The target is SKP1-like protein 11 from Nicotiana.

Target sequence: MSSEKLLTLKTSDGAEFQIEEAVAVRSQLIKNMAEAEGAIHLPNVRSDTMIKVIEYWKKHSEKGISEDELNNFDKNLVKLHHSDLFELVVAANFLADR

Starting antibody Fv, numbered sequentially along each chain: VH: QVQLQESGPGLVEPSGTLSLTCAVSGGSINSKYIWTWVRQTPGTGLEWIGEIYVDQGFLYNPSLKSRVTISVDKSKNQFSLKLSSVIAADTAAYYCARSYLLDRPFEYWGQGTLVTVSS VL: DIQMTQSPSSLSASVGDRVSITCRASQNISDKLNWYQQKPGKAPKLLINAASNLQSGVPSRVSGSGSGTDFTLTISSLQSEDFATYYCQQDYRRPSTFGQGTKVEIK

Structure prediction before any mutation:
Amino acid sequence: MSSEKLLTLKTSDGAEFQIEEAVAVRSQLIKNMAEAEGAIHLPNVRSDTMIKVIEYWKKHSEKGISEDELNNFDKNLVKLHHSDLFELVVAANFLADR
Amino acid sequence: QVQLQESGPGLVEPSGTLSLTCAVSGGSINSKYIWTWVRQTPGTGLEWIGEIYVDQGFLYNPSLKSRVTISVDKSKNQFSLKLSSVIAADTAAYYCARSYLLDRPFEYWGQGTLVTVSS
Amino acid sequence: DIQMTQSPSSLSASVGDRVSITCRASQNISDKLNWYQQKPGKAPKLLINAASNLQSGVPSRVSGSGSGTDFTLTISSLQSEDFATYYCQQDYRRPSTFGQGTKVEIK
């Protein structure tokens, strides 16, 4: 395991996540906030959405992963009720992940 | 098949720390699942305590937040609950449970262990 | 927190009866409603997830319906092994919350 910097993310419903900075830099908001000390508070992202976002970040940060594997992962990730999909889109817009 | 089994002291003194371990067999503790503690009393019924996202994070019930710690020992294939500063109201049957990361019903439960908080 | 209210708190029934248990959420939870059965001294057992998806090994006389705020568990012809306490649970938002339970007793 790398000894890279870990970021602490706190969600709107009180979850606390630790994630490697290298994985989270896909989010321009997180990248910008990583310069500040302390936990990064995400007032518009709930824990269930954050889990999906983190799994997305980790999967898309893997080296050597095939396009077919990424597509299958992405299809499974967006296999949501429409309300869950809407909240995922809102969280991605807040995190500026695109 | 996956099996979960709670263990730990059944009696805890007030203001002490409740400490339980859930041993997992027939499968591995990993980030594919959510690993959870739930408790049950006749007065409060079933109450979700908190959950851990292996190598990612945790979420605790706000009613217990500062008193709860859930941790994982992957080498022993176990996860644990610590509840600090216990009071009589923390007397309950404690269960560990597993749910799928993206579909969250508790598909597997431990058998439960009774913890009594008494002087 | 999302409050889950079950009705009735208890009921008495005979083998062969049709019974229904209702669960109401304090806000819309889509179909994120699970049903559990619990017998004395045992952990809850998952019966239904996502309001209506019957778990493997659960007899077809058990069914679930509803969405939004109002949900129903139905046992179409009660058997002796169905005398237990039933709980609903929302997994739409954390903290995940349970109904207070419905005890199904032999008449």
């Amino acid at each position: 395991m790398s000894s890279e910097k870990l970021l602490t993310l706190k969600t709107s419903d009180g979850a606390e996540f630790q994630i490697e900075e290298a994985v989270a830099v896909r989010s321009q908001l997180i990248k910008n906030m990583a310069e500040a000390e302390g936990a990064i508070h995400l007032p518009n992202v709930r824990s269930d959405t954050m889990i999906k976002v983190i799994e997305y970040w980790k999967k898309h940060s893997e080296k050597g992963i095939s396009e077919d594997e990424l597509n299958n992962f992405d299809k499974n990730l967006v296999k949501l009720h429409h309300s869950d999909l809407f909240e995922l889109v809102v969280a991605a817009n807040f995190l500026a992940d695109r | 098949q996956v099996q979960l089994q709670e263990s730990g002291p059944g009696l805890v003194e007030p203001s002490g720390t409740l400490s339980l371990t859930c041993a997992v067999s027939g499968g591995s503790i990993n980030s594919k699942y959510i690993w959870t503690w739930v408790r049950q009393t006749p007065g409060t019924g079933l109450e979700w305590i908190g959950e851990i996202y292996v190598d990612q994070g945790f979420l605790y019930n706000p009613s217990l937040k500062s008193r709860v710690t859930i941790s994982v020992d992957k080498s022993k294939n176990q996860f644990s609950l610590k509840l600090s500063s216990v009071i009589a109201a923390d007397t309950a049957a404690y269960y560990c449970a597993r749910s799928y990361l993206l579909d969250r019903p508790f598909e597997y439960w431990g058998q439960g262990t009774l913890v009594t908080v008494s002087s | 927190d999302i409050q889950m209210t079950q009705s009735p708190s208890s009921l008495s029934a005979s083998v062969g009866d049709r019974v229904s248990i209702t669960c109401r959420a304090s806000q819309n939870i889509s179909d994120k409603l699970n049903w559990y059965q619990q017998k004395p001294g045992k952990a809850p057992k998952l019966l239904i997830n996502a309001a209506s998806n019957l778990q493997s090994g659960v007899p077809s006389r058990v069914s679930g319906s509803g969405s939004g705020t109002d949900f129903t568990l139905t046992i179409s012809s009660l058997q002796s092994e169905d005398f237990a306490t039933y709980y609903c649970q929302q997994d739409y938002r954390r903290p995940s919350t349970f109904g207070q339970g419905t005890k199904v007793e032999i008449k």

All structures and effects on binding described here are a prediction model's estimates, not measured results.

## Candidate 1: VH 102 and VL 94

With VH Leu102 to Phe and VL Arg94 to Lys, predicted binding moves upward. In CDR-H3, the leucine rests against target Lys52. The phenylalanine keeps that contact and reaches target Phe73, Asn76, Leu77 and Leu80, a largely hydrophobic patch that suits an aromatic ring.

VL 94, in CDR-L3, only grazes the target either way. The ring is the likelier contributor, though the pairing leaves that unproven. Both swaps carry forward.

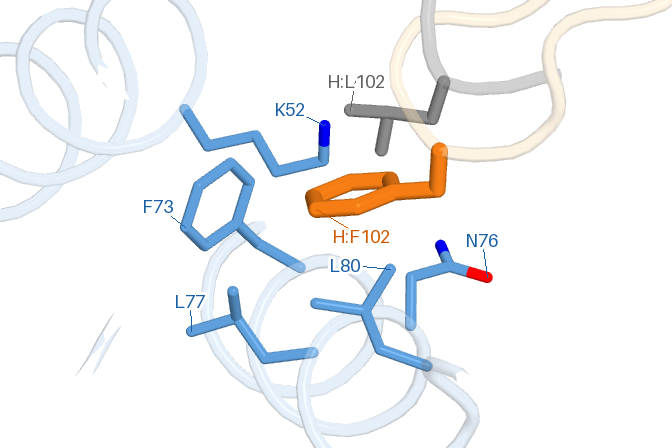
VH Leu102 to Phe, with the old side chain gray, the new one orange, and target Lys52, Phe73, Asn76, Leu77 and Leu80 blue. These views use one predicted model apiece and draw its polar contacts as dashes; a bond that most other predictions lack is treated as absent in the text.

## Candidate 2: VH 58 and VH 101

The variant with VH Phe58 to Tyr and VH Leu101 to Ser is predicted to bind far worse than the best design so far. In CDR-H2, the tyrosine keeps the backbone pairing with target Glu16 and adds a hydrogen bond to it. The small, polar serine, however, gives up leucine's packing against target Ile51, Lys52 and Glu55, which plausibly outweighs that gain.

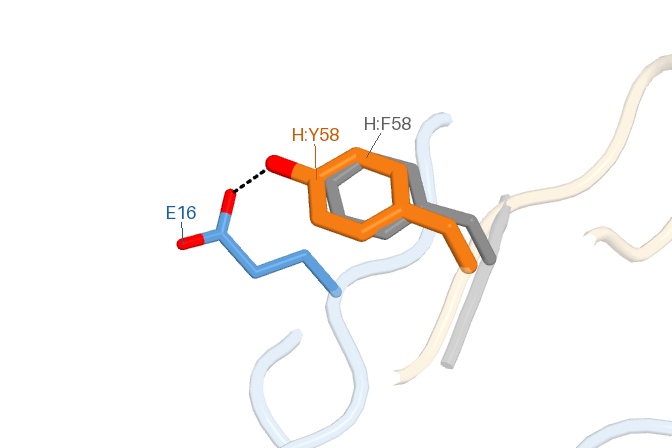
VH Phe58 to Tyr beside target Glu16.

## Candidate 3: VH 34 and VL 94

For VH Ile34 to Val with VL Lys94 to Arg, the predicted effect on binding is unfavorable. The CDR-H1 isoleucine touches target Ile51, while the shorter valine makes no lasting contact. The arginine still brushes target Asp13 and Ser47, but no longer Asp48. Either change could matter.

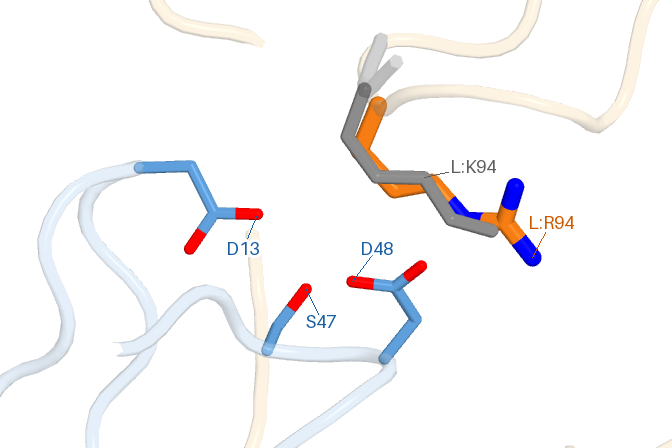
VL Lys94 to Arg near target Asp13, Ser47 and Asp48.

## Candidate 4: VH 55 and VH 59

VH Asp55 to Gln and VH Leu59 to Trp make modelled binding much weaker. VH 55 loses its negative charge and a glancing contact with target Lys58. The tryptophan hydrogen-bonds to the backbone of target Asp13 and stays against Ala15, but loses leucine's contact with Gly14. Its bulk may fit this strand poorly.

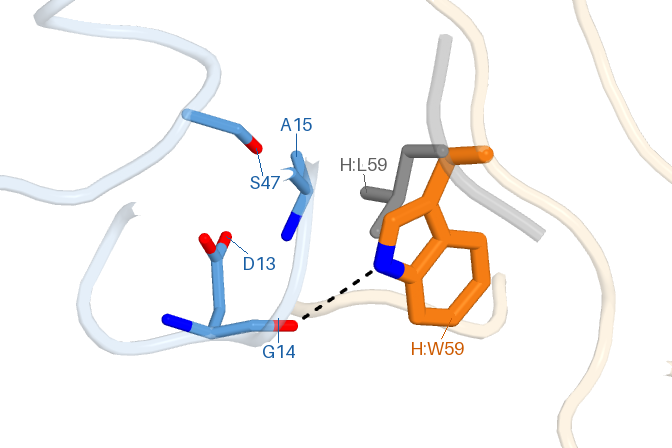
VH Leu59 to Trp with target Asp13, Gly14, Ala15 and Ser47.

## Candidate 5: VH 58 and VL 94

VH Phe58 to Met with VL Lys94 to Arg is flagged for a large predicted affinity loss. Methionine preserves both the packing and the backbone hydrogen bond with target Glu16, and VL 94 stays peripheral. The contacts do not explain a drop this large.

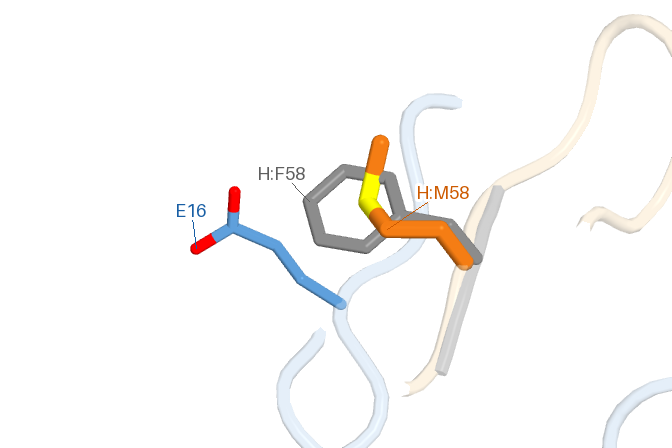
VH Phe58 to Met beside target Glu16.

## Candidate 6: VH 31 and VH 53

Given VH Ser31 to Thr and VH Tyr53 to Gln, the model expects diminished binding. The serine's hydrogen bond to target Glu55 disappears. The tyrosine lies against target Phe17 and Ile51, which the glutamine only skims. A flexible amide is probably a poor substitute for a ring on this hydrophobic surface.

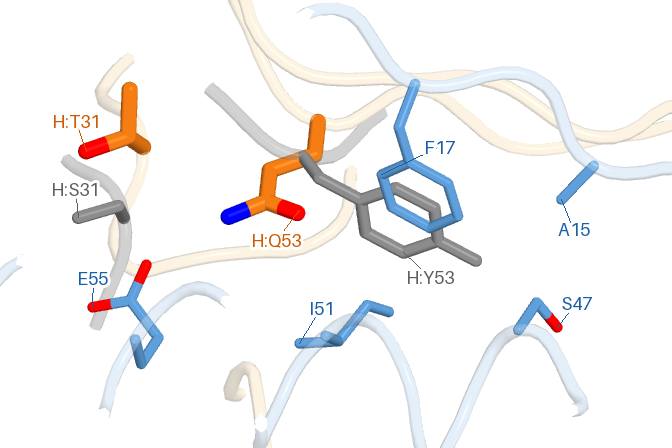
VH Tyr53 to Gln and VH Ser31 to Thr with target Ala15, Phe17, Ser47, Ile51 and Glu55.

## Candidate 7: VH 59 and VH 104

With VH Leu59 to Ala and VH Arg104 to Tyr, predicted binding moves sharply downward. Alanine still touches target Ala15 but loses Gly14. The CDR-H3 arginine forms salt bridges with target Asp48 and Asp84, whereas the neutral tyrosine finds no stable partner. Lost charge pairing and reduced packing may both contribute.

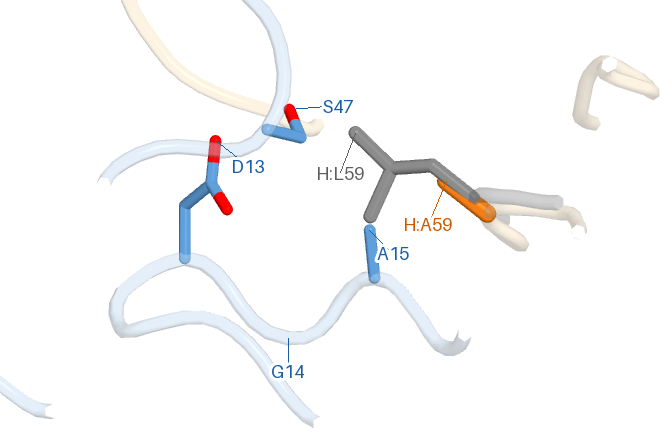
VH Leu59 to Ala with target Asp13, Gly14, Ala15 and Ser47.

## Candidate 8: VH 55 and VH 101

Against the best design so far, the model judges VH Asp55 to Arg with VH Leu101 to Thr a far worse binder. VH 55 remains at the margin, although it now brings positive charge near target Lys58. Threonine retains target Ile51 but loses Lys52 and Glu55. As with serine, a smaller, polar residue seems unable to replace VH Leu101.

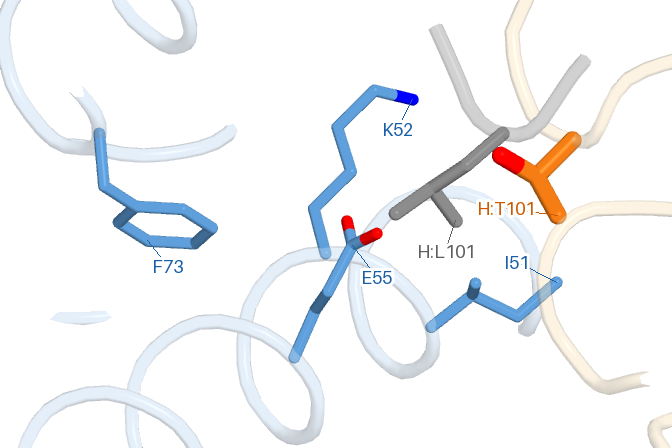
VH Leu101 to Thr with target Ile51, Lys52, Glu55 and Phe73.

## Candidate 9: VH 57 and VL 94

For VH Gly57 to Met with VL Lys94 to Asn, the computed verdict is unfavorable. Both positions go from faint to definite contact: methionine packs against target Ala15 and Phe17, and asparagine hydrogen-bonds to the backbone of target Asp13. Meanwhile, VH Ser31 loses target Glu55 and VH Ile34 loses target Ile51. This exchange gives no clear explanation, though glycine's backbone freedom may matter to CDR-H2.

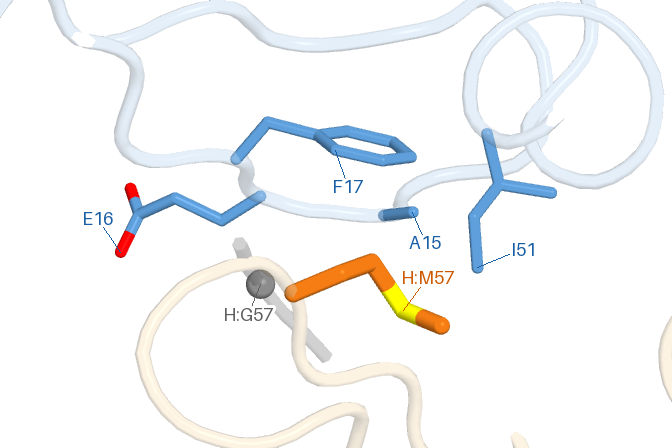
VH Gly57 to Met with target Ala15, Glu16, Phe17 and Ile51.

## Candidate 10: VH 56 and VL 92

VH Gln56 to Arg and VL Tyr92 to Asp make predicted binding stronger. Arginine keeps the contact with target Phe17 and the backbone pairing with Gln18, while its other packing shifts from target Ile54 to Ile51 and Lys58. A hydrogen bond to target Glu55 becomes a salt bridge, which may offset the like charge of nearby Lys58.

At VL 92, the tyrosine hardly reaches target Asp48, while the aspartate makes a backbone hydrogen bond with target Arg46. Either swap could supply the gain, and both carry forward.

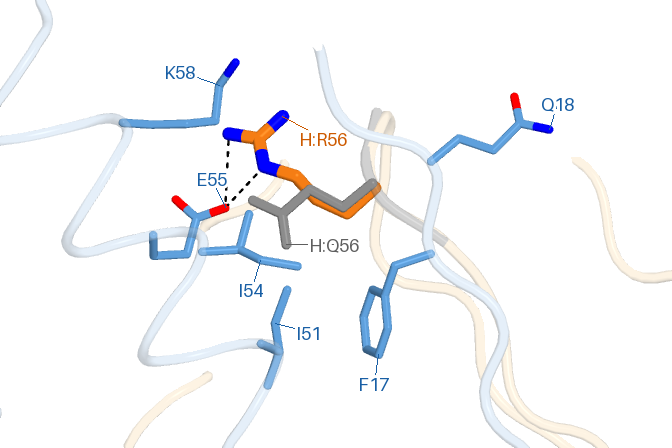
VH Gln56 to Arg with target Phe17, Gln18, Ile51, Ile54, Glu55 and Lys58.

## Candidate 11: VH 57 and VH 102

The model flags VH Gly57 to Ile with VH Phe102 to Leu for a possible large affinity loss. It cannot place this antibody reliably, so the new contacts are unknown. Removing the ring from the patch around target Phe73 and putting a branched residue in glycine's place are both plausible causes.

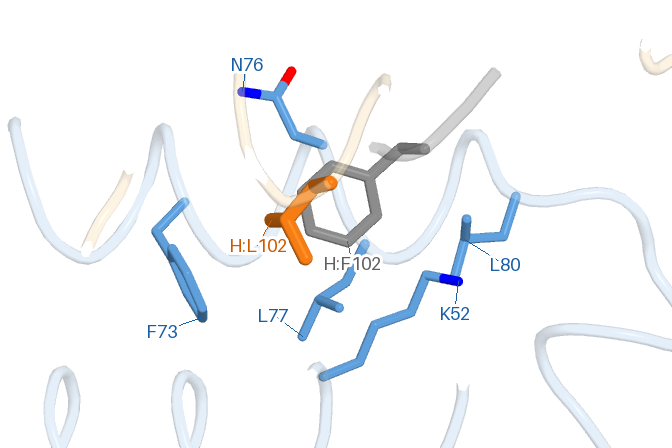
VH Phe102 to Leu with target Lys52, Phe73, Asn76, Leu77 and Leu80.

## Candidate 12: VH 56 and VH 104

Given VH Arg56 to Gln and VH Arg104 to Tyr, binding is expected to diminish. The salt bridge to target Glu55 reverts to a hydrogen bond. The tyrosine hydrogen-bonds to target Lys52 but forfeits the bridges to Asp48 and Asp84. These acidic target residues appear to prefer positively charged partners.

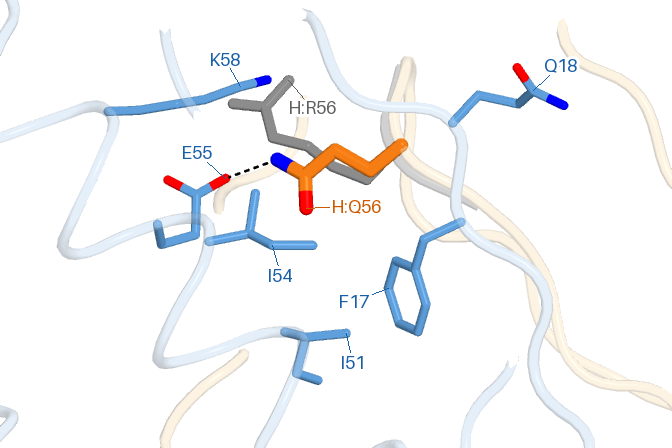
VH Arg56 to Gln with target Phe17, Gln18, Ile51, Ile54, Glu55 and Lys58.

## Candidate 13: VH 53 and VH 104

With VH Tyr53 to Ser and VH Arg104 to Lys, computed binding falls steeply. Serine surrenders the ring's packing against target Phe17 and Ile51. Lysine pairs with target Asp48 but not Asp84, suggesting that arginine's broad charged group matters. VH Arg56 also loses its bonds to target Gln18 and Glu55, so the disruption extends beyond the swapped positions.

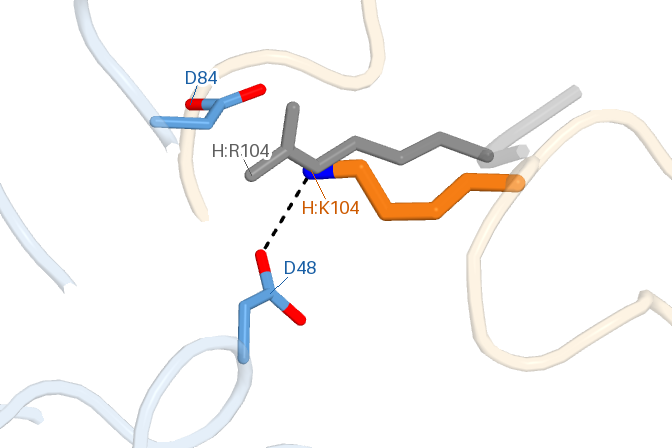
VH Arg104 to Lys with target Asp48 and Asp84.

## Candidate 14: VH 100 and VL 92

The variant with VH Tyr100 to Gly and VL Asp92 to Arg is predicted to bind worse than the best design so far. Glycine drops the hydrogen bond to target Asn76, and VH Phe102 loses target Phe73. The arginine trades the bond with target Arg46 for salt bridges to Asp84 and Glu87. A looser CDR-H3 may cost more than those bridges return.

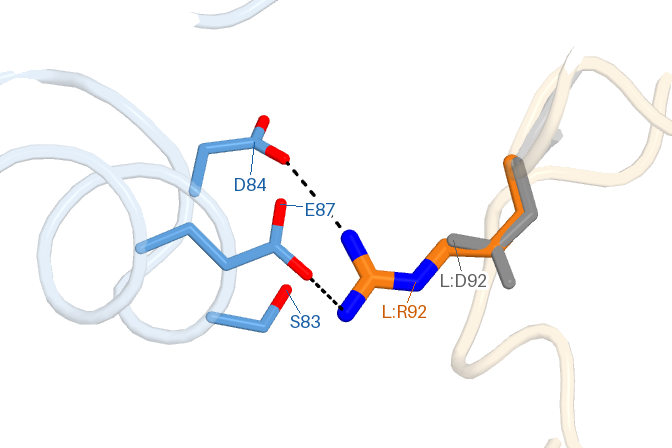
VL Asp92 to Arg with target Ser83, Asp84 and Glu87.

## Candidate 15: VH 56 and VH 102

For VH Arg56 to Tyr with VH Phe102 to Tyr, the prediction is unfavorable. VH Tyr56 keeps the backbone pairing with target Gln18 but cannot form the salt bridge to Glu55. VH Tyr102 lies against target Lys52 and Glu55, leaving Phe73, Asn76, Leu77 and Leu80, perhaps because its hydroxyl is costly to bury there.

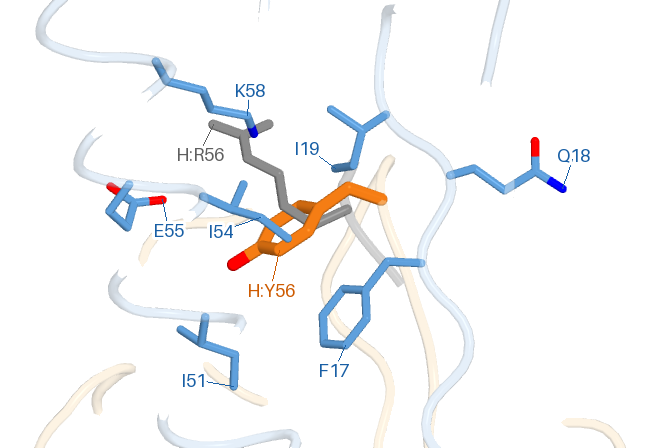
VH Arg56 to Tyr with target Phe17, Gln18, Ile19, Ile51, Ile54, Glu55 and Lys58.

## What the predictions favor

Candidate 10 is the best overall, with a confidently modelled interface and far better predicted binding than the start. It carries VH Gln56 to Arg, VH Leu102 to Phe, VL Tyr92 to Asp and VL Arg94 to Lys.

Final sequence: VH: QVQLQESGPGLVEPSGTLSLTCAVSGGSINSKYIWTWVRQTPGTGLEWIGEIYVDRGFLYNPSLKSRVTISVDKSKNQFSLKLSSVIAADTAAYYCARSYLFDRPFEYWGQGTLVTVSS VL: DIQMTQSPSSLSASVGDRVSITCRASQNISDKLNWYQQKPGKAPKLLINAASNLQSGVPSRVSGSGSGTDFTLTISSLQSEDFATYYCQQDDRKPSTFGQGTKVEIK

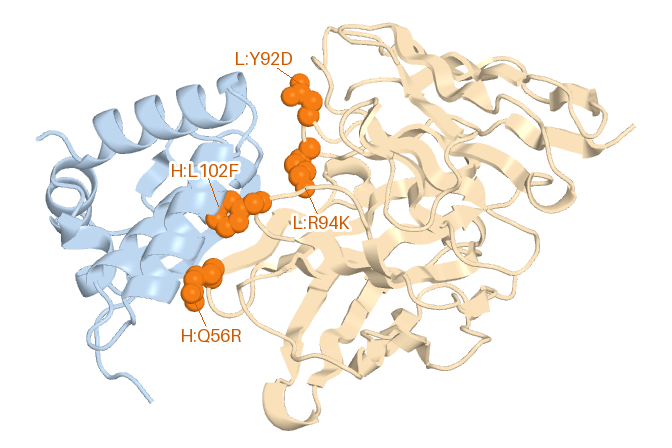
The final complex, with the target pale blue, the antibody pale orange, and side chains that differ from the start as orange spheres.

Because the swaps come in pairs, preferences at single positions remain inferences. In CDR-H2, the predictions favor an aromatic VH Tyr53 against target Phe17 and Ile51, and a positive VH Arg56 beside target Glu55. Along the target strand from Gly14 to Gln18, they favor keeping the small VH Gly57 and the hydrophobic VH Phe58 and Leu59.

In CDR-H3, they favor VH Tyr100 bonding to target Asn76, an aliphatic VH Leu101 on target Ile51, a nonpolar ring at VH 102 on target Phe73, Leu77 and Leu80, and VH Arg104 spanning target Asp48 and Asp84. VL Asp92 and Lys94 accompany this arrangement, and VL Lys32 also pairs with target Asp84.

The predictions argue against shrinking the packing residues or making them more polar, adding bulk at VH 57 or VH 59, and replacing VH Arg56 or Arg104, even when a new hydrogen bond appears in exchange.